A histidine on an exposed helix is the most distinctive residue of this site on the putative Se/S carrier protein-like domain-containing protein from Bacillota. The same helix presents a mix of aliphatic and charged side chains, and neighboring strands add an arginine, a proline and accessible backbone. All structures and binding effects described here come from computation, and none has been checked by experiment.

The target sequence is: MKEKQFGVITFKSTHYAIKGDLIFKEHNINYRTIPTPREITRSCGLAIKFDLEDTDLVRDIIEKNQLTVEGIFKLIKDDQGYKAEKLN

The starting design, a 66-residue minibinder, is: GEAELREFARQLERLRDLPPSAARRAFVDLLEEAKGNPELSRAARIFKRLAREYPDQDRFWRAIAQ

Co-folded model of the target and the binder:
Amino acid sequence: MKEKQFGVITFKSTHYAIKGDLIFKEHNINYRTIPTPREITRSCGLAIKFDLEDTDLVRDIIEKNQLTVEGIFKLIKDDQGYKAEKLN
Amino acid sequence: GEAELREFARQLERLRDLPPSAARRAFVDLLEEAKGNPELSRAARIFKRLAREYPDQDRFWRAIAQ
């Protein structure tokens, strides 16, 4: 990944990750289902990447569609690689 | 429906229990089967793309877990 920073949604299972992709497909945002970055130590290996500028919209989409997520993170690249910060 | 999507996800997660070559064959079979089901076709396309973009199969299969 070449981006300096981006958002990541994590899920408890593959089923929820697939549902996430299906829901976000119906909204006009830049997103992509990816393998969960290894900087995030969580149970499901699939995650959704999104642009940080869309964070509030992403939260709205999650709430409005009652999508079950495990967490939402910000990944930031520094001189040592990526670091993950949990967003609330 | 929802039950079919859950079963598809469970079948994908079970691939983790197979040796790599068997997991790959079962994965291809699952995707081909899902293409014929309108409720699963989008899900199948997601995993087909992931397999293409992340060709290191060991990390991908382990990432499907849970």

The binder's first helix surrounds target His15 with Glu2, Leu5, Arg6 and Ala9, while its Glu13 reaches target Thr14. Its third helix, from Arg42 to Tyr54, crosses from the target helix to the strand bearing Arg32, Thr33, Ile34 and Pro35. Each trial is compared with the parent sequence, meaning the best design so far, and its substitutions are kept only if they bring a predicted gain.

The first trial combines L5F and E53T. Binder Leu5 rests against target His15 and Ile18, and binder Glu53 forms a salt bridge with target Arg32. The result is a predicted loss. The phenylalanine keeps the leucine's partners and adds target Lys19, which no longer packs with binder Glu2, while the threonine scarcely reaches Arg32. The missing charge pair may outweigh the added aromatic surface.

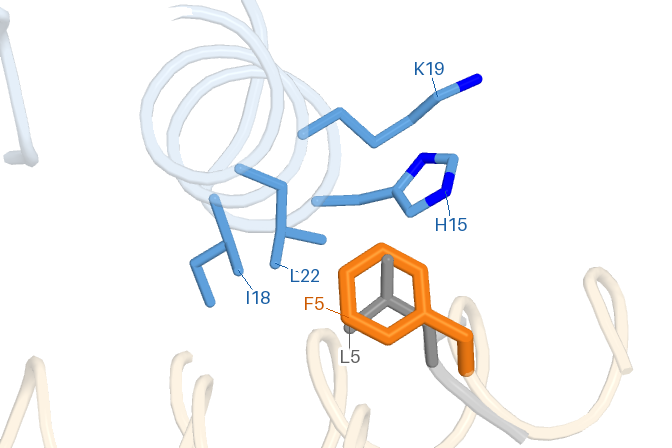
L5F is shown with target His15, Ile18, Lys19 and Leu22, with the old side chain in gray, the new one in orange and target residues in blue. Only one of the repeated predictions is pictured each time, with dashes for its possible hydrogen bonds; the text counts only contacts that most of the models share.

Trial 2 makes L18F and F47I. Binder Leu18 lies in a loop without lasting target contact, whereas Phe47, on the third helix, touches target Thr14, Ile18 and Leu46. The variant is a better predicted binder and becomes the parent sequence. The isoleucine retains only Leu46, but other contacts shift: binder Glu39 meets target Leu22, binder Gln57 makes a backbone hydrogen bond with target Arg38, and binder Trp61 replaces Leu50 against target Leu46. A smaller side chain may let the helices settle differently, though the two substitutions cannot be separated.

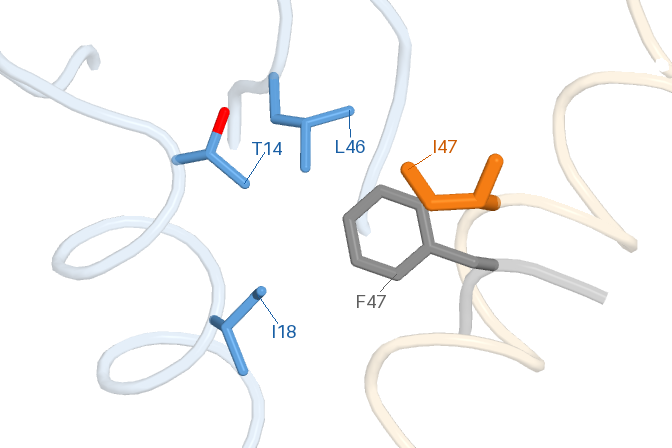
F47I is shown with target Thr14, Ile18 and Leu46.

Trial 3 pairs E2V with Q57E. Binder Glu2 hydrogen-bonds to target His15 and forms a salt bridge with Lys19; binder Gln57 touches target Pro35 besides bonding to Arg38. A large predicted loss follows. Valine only grazes His15, and the new glutamate keeps Pro35 without the Arg38 bond. Losing polar interactions at both ends of the interface is a plausible cause.

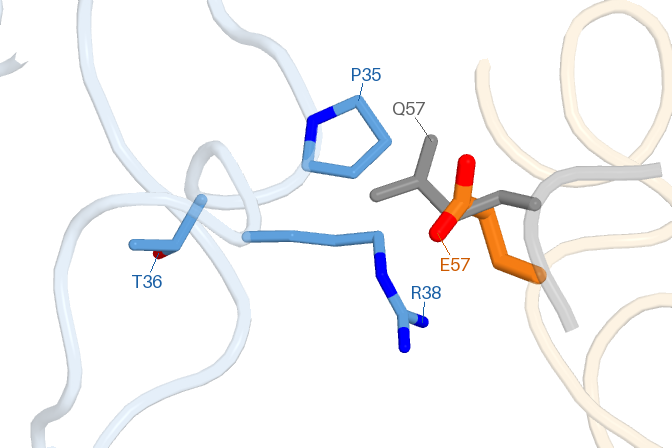
Q57E appears beside target Pro35, Thr36 and Arg38.

In trial 4, E2M and E13T replace two binder glutamates, one engaging target His15 and Lys19, the other lying against target Thr14. This design is expected to be a much weaker binder. Methionine still touches Lys19 but cannot pair with its charge, and threonine finds no consistent partner. The first helix probably depends on the charge or reach of these glutamates.

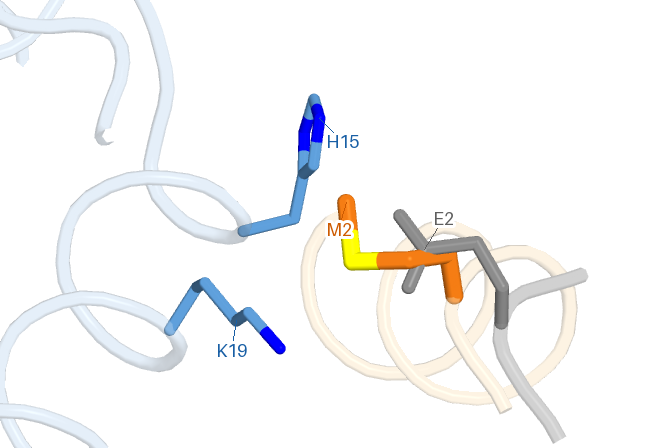
E2M is drawn with target His15 and Lys19.

Trial 5 introduces A9Y and Y54F. Binder Ala9 sits against target Thr14 and His15, and binder Tyr54 against target Pro35. The predicted loss is large. No reliable arrangement of the complex emerges, so new contacts cannot be assigned. A tyrosine ring may be too bulky for the space a methyl group occupies, although removing the hydroxyl at position 54 could also contribute.

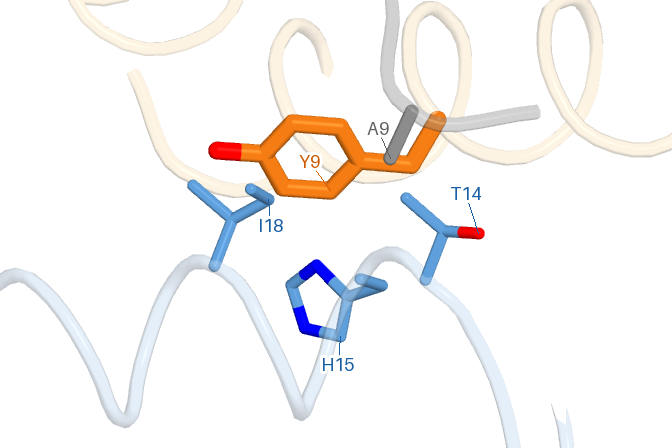
A9Y is shown with target Thr14, His15 and Ile18.

Trial 6 brings R42E and L50A. Binder Arg42 forms a salt bridge with target Asp21, hydrogen-bonds to Tyr31 and lies along Leu22 and Lys25; binder Leu50 covers target Thr33, Ile34 and Pro35. The variant is a far poorer predicted binder, and its placement on the target is uncertain. Charge reversal would set a carboxylate against Asp21, while alanine would remove much of the nonpolar cover from the strand.

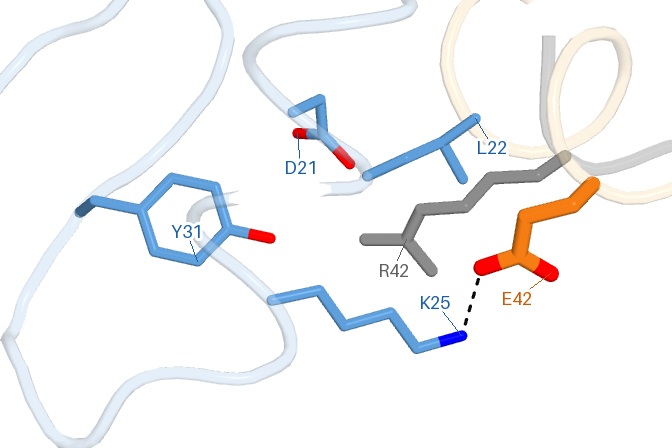
R42E appears among target Asp21, Leu22, Lys25 and Tyr31.

In trial 7 the substitutions are I46V and R49Y. Binder Ile46 contacts target Asp21 and Thr33. Binder Arg49 lies against target Arg32, despite their like charges, and hydrogen-bonds to the Thr33 backbone. Much weaker binding is expected, with no dependable model of the complex. Valine may underfill its space, and a rigid tyrosine may fail to reproduce arginine's bond to the backbone.

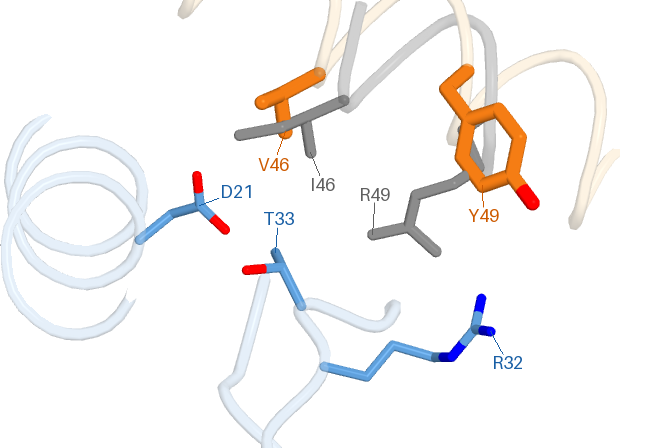
I46V and R49Y are drawn with target Asp21, Arg32 and Thr33.

Trial 8 combines A9N and E39F, at binder positions touching target Thr14 and His15, and target Leu22, respectively. It gives a large predicted loss. Asparagine keeps both of alanine's neighbors, but phenylalanine hardly meets Leu22. Binder Glu13, Ile47 and Gln57 each lose an interaction, while Leu5 and Leu50 each gain one. Extra bulk at position 9 may push Glu13 away from target Thr14.

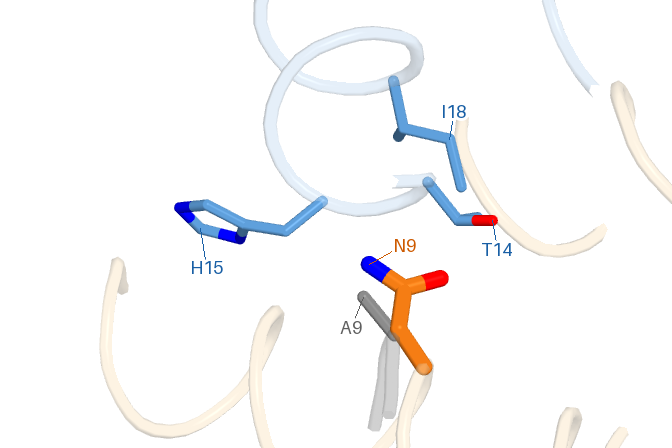
A9N is shown beside target Thr14, His15 and Ile18.

Trial 9 makes E2L and I46M, replacing the binder's partner for target His15 and Lys19 and its contact with target Asp21 and Thr33. The design is expected to be a far weaker binder. Leucine merely brushes His15. Methionine preserves the isoleucine's contacts, yet binder Ala43 leaves target Ile18 and binder Leu50 leaves target Pro35. The absent carboxylate is again a likely cause, perhaps compounded by a shift of the third helix.

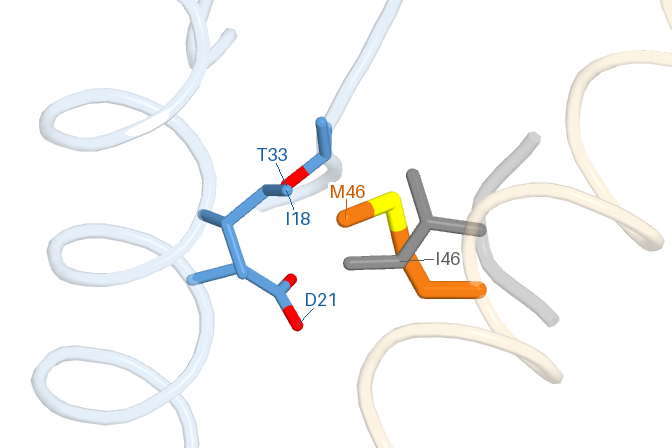
I46M appears with target Ile18, Asp21 and Thr33.

Trial 10 joins E13N to E53L. In the parent sequence, Glu13 touches target Thr14 and Glu53 pairs with target Arg32. The outcome is a large predicted loss, and the binding geometry is unresolved. Leucine cannot form the salt bridge, and asparagine may be too short to stand in for Glu13.

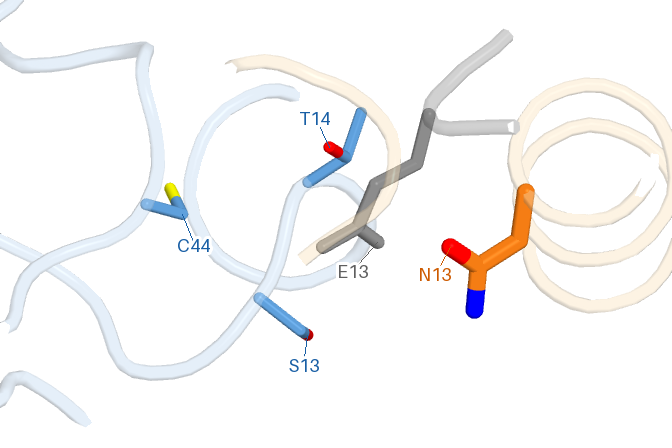
E13N is drawn near target Ser13, Thr14 and Cys44.

In trial 11, E13R and R49N alter the binder's contact with target Thr14 and its hydrogen bond to the target Thr33 backbone. This is a much poorer predicted binder, without a trustworthy docked structure. Arginine reverses the charge at position 13, and asparagine probably cannot span the distance to the strand.

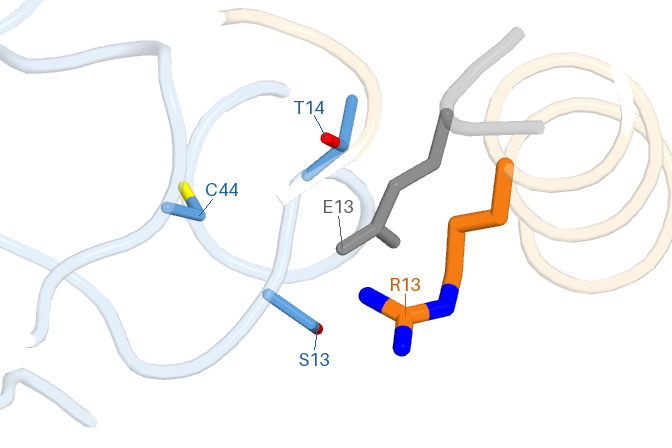
E13R is shown with target Ser13, Thr14 and Cys44.

Trial 12 couples E13R, facing target Thr14, with I47T, where the binder's isoleucine touches target Leu46. The predicted loss is again large, and the model settles on no convincing orientation. Binder Arg49 is intact here, which adds to the suspicion on E13R, but a polar threonine beside a leucine may carry its own cost.

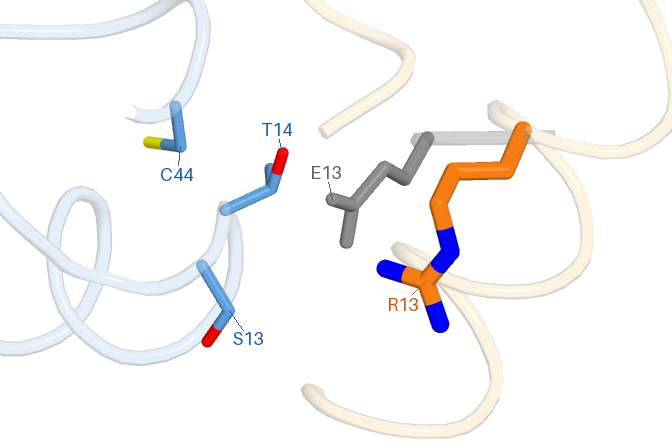
Target Ser13, Thr14 and Cys44 are drawn around E13R.

Trial 13 introduces E2I and I46P. Binder Glu2 engages target His15 and Lys19, and binder Ile46 rests on target Asp21 and Thr33. The variant is expected to bind far more weakly, and its contacts cannot be read with confidence. Proline lacks the amide hydrogen needed within a helix and may distort the third one, while isoleucine offers none of glutamate's polar interactions.

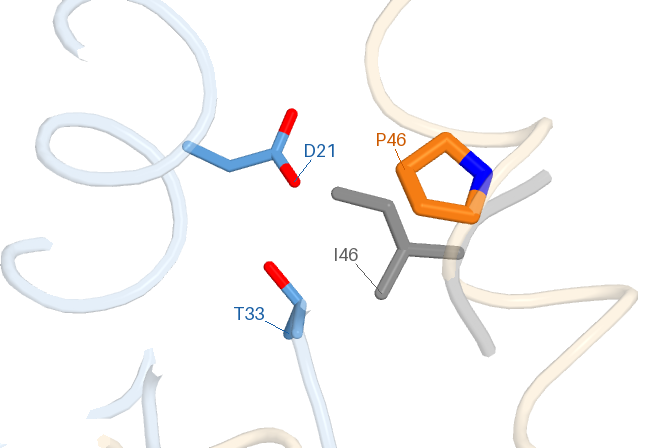
I46P is shown with target Asp21 and Thr33, the variant superimposed on the parent's pose.

Trial 14 pairs A43M with R49N. Binder Ala43 touches target Ile18, and binder Arg49 reaches target Arg32 and the Thr33 backbone. The design is a poorer predicted binder. Methionine keeps Ile18 and takes over the contact with target Asp21 from binder Ile46, while asparagine makes no sustained contact. The added packing apparently does not make up for releasing the strand.

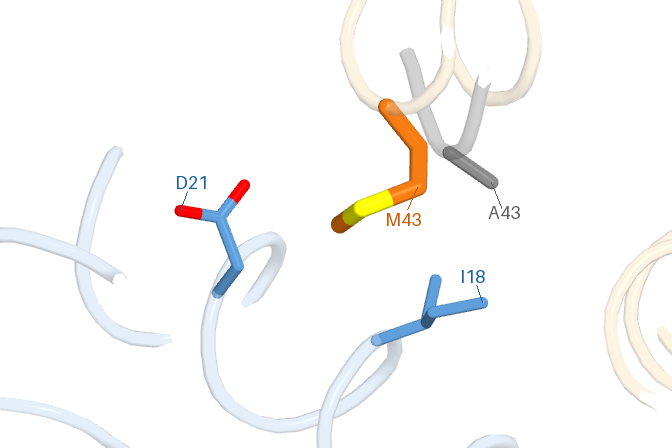
A43M appears beside target Ile18 and Asp21.

Trial 15 makes F18L, restoring the binder's original loop residue, and P55Y on its third helix. Neither old side chain has a regular target partner. The result is a predicted gain, and this design becomes the parent sequence. The new side chains also lack steady contacts, while binder Ile47 and Trp61 leave target Leu46 and the bond from binder Gln57 to target Arg38 disappears. The contacts do not explain the gain; replacing proline might ease the local backbone.

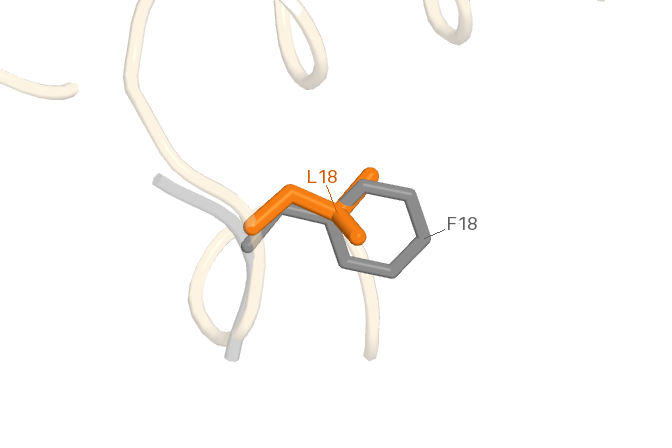
F18L is shown with no target residue near enough to draw.

In trial 16, L50W and E53D replace a binder leucine that now lies on target Ile34 and Pro35 and the glutamate paired with target Arg32. A large predicted loss results. Tryptophan spreads over target Thr33, Ile34, Pro35 and Leu46 and hydrogen-bonds to the Ile34 backbone. Aspartate, however, barely reaches Arg32, and binder Arg42 loses its salt bridge to target Asp21. Broader contact seems a poor exchange for two charge pairs, and the shorter acid suggests that length matters as well as charge.

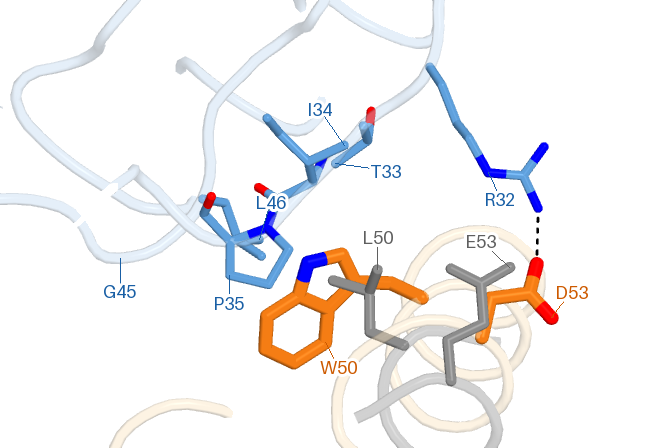
L50W and E53D are drawn with target Arg32, Thr33, Ile34, Pro35, Gly45 and Leu46.

Trial 17 combines I46Y and E53I, at the binder's contact with target Asp21 and Thr33 and its salt bridge to target Arg32. The variant is a far poorer predicted binder, with no well-defined placement. Tyrosine may crowd a space suited to isoleucine, and a hydrocarbon at position 53 cannot complement Arg32.

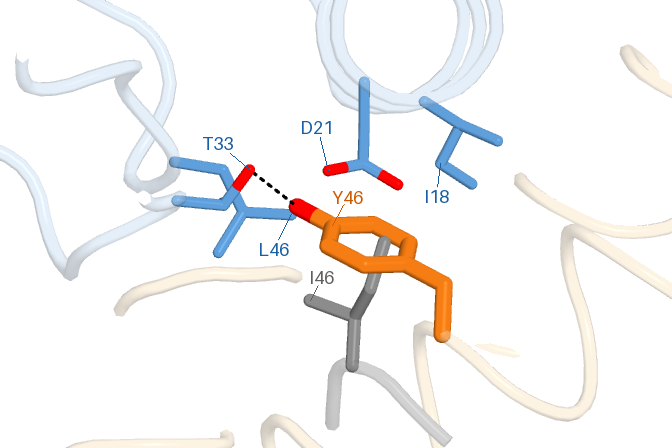
I46Y appears among target Ile18, Asp21, Thr33 and Leu46.

Trial 18 brings A9H and E13S. Binder Ala9 touches target Thr14 and His15, and in this parent sequence Glu13 hydrogen-bonds to both the side chain and backbone of Thr14. The design is expected to be a much weaker binder. Histidine retains alanine's contacts, but serine has no stable partner and binder Glu2 stops packing against target Lys19. Serine is probably too short, and histidine's bulk may also displace the helix.

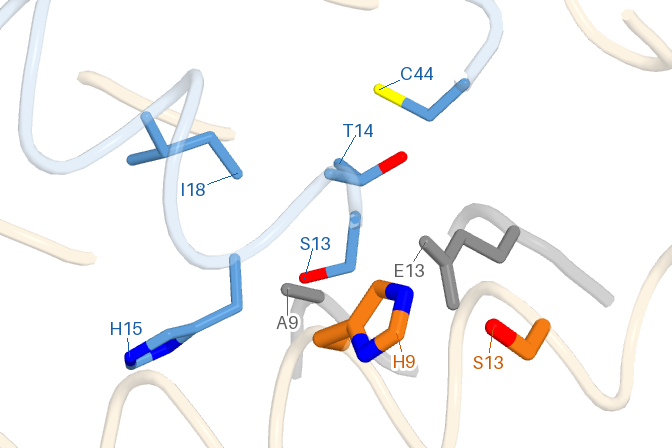
A9H and E13S are shown with target Ser13, Thr14, His15, Ile18 and Cys44.

The best design overall comes from trial 15. It differs from the start only by F47I and P55Y and is a far better predicted binder, with a confidently modeled interface.

Its sequence is: GEAELREFARQLERLRDLPPSAARRAFVDLLEEAKGNPELSRAARIIKRLAREYYDQDRFWRAIAQ

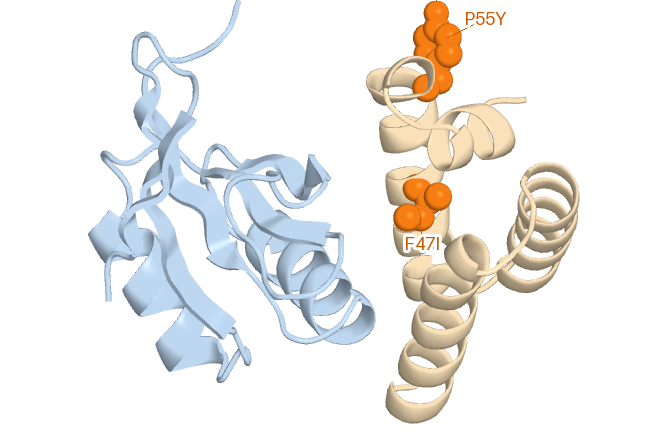
The whole final complex shows the target in pale blue and the binder in pale orange, with side chains that differ from the start as orange spheres.

For this target, the predictions favor long, charged side chains around compact nonpolar ones, although paired substitutions leave each position's share an inference. On the binder's first helix they favor glutamate at position 2 for target His15 and Lys19, glutamate at 13 for target Thr14, and leucine at 5 and a small alanine at 9 beside the histidine. On the third helix they favor Arg42 for target Asp21 and Tyr31, Arg49 for the target Thr33 backbone, and Glu53 for target Arg32. Binder Ala43, Ile46 and Leu50 supply the packing between these anchors, and the best design also carries Ile47 and Tyr55, neither in steady contact with the target. The predictions disfavor neutralizing, reversing or shortening the charged anchors, enlarging position 9, placing proline within the third helix, and adding hydrophobic bulk at the expense of a salt bridge.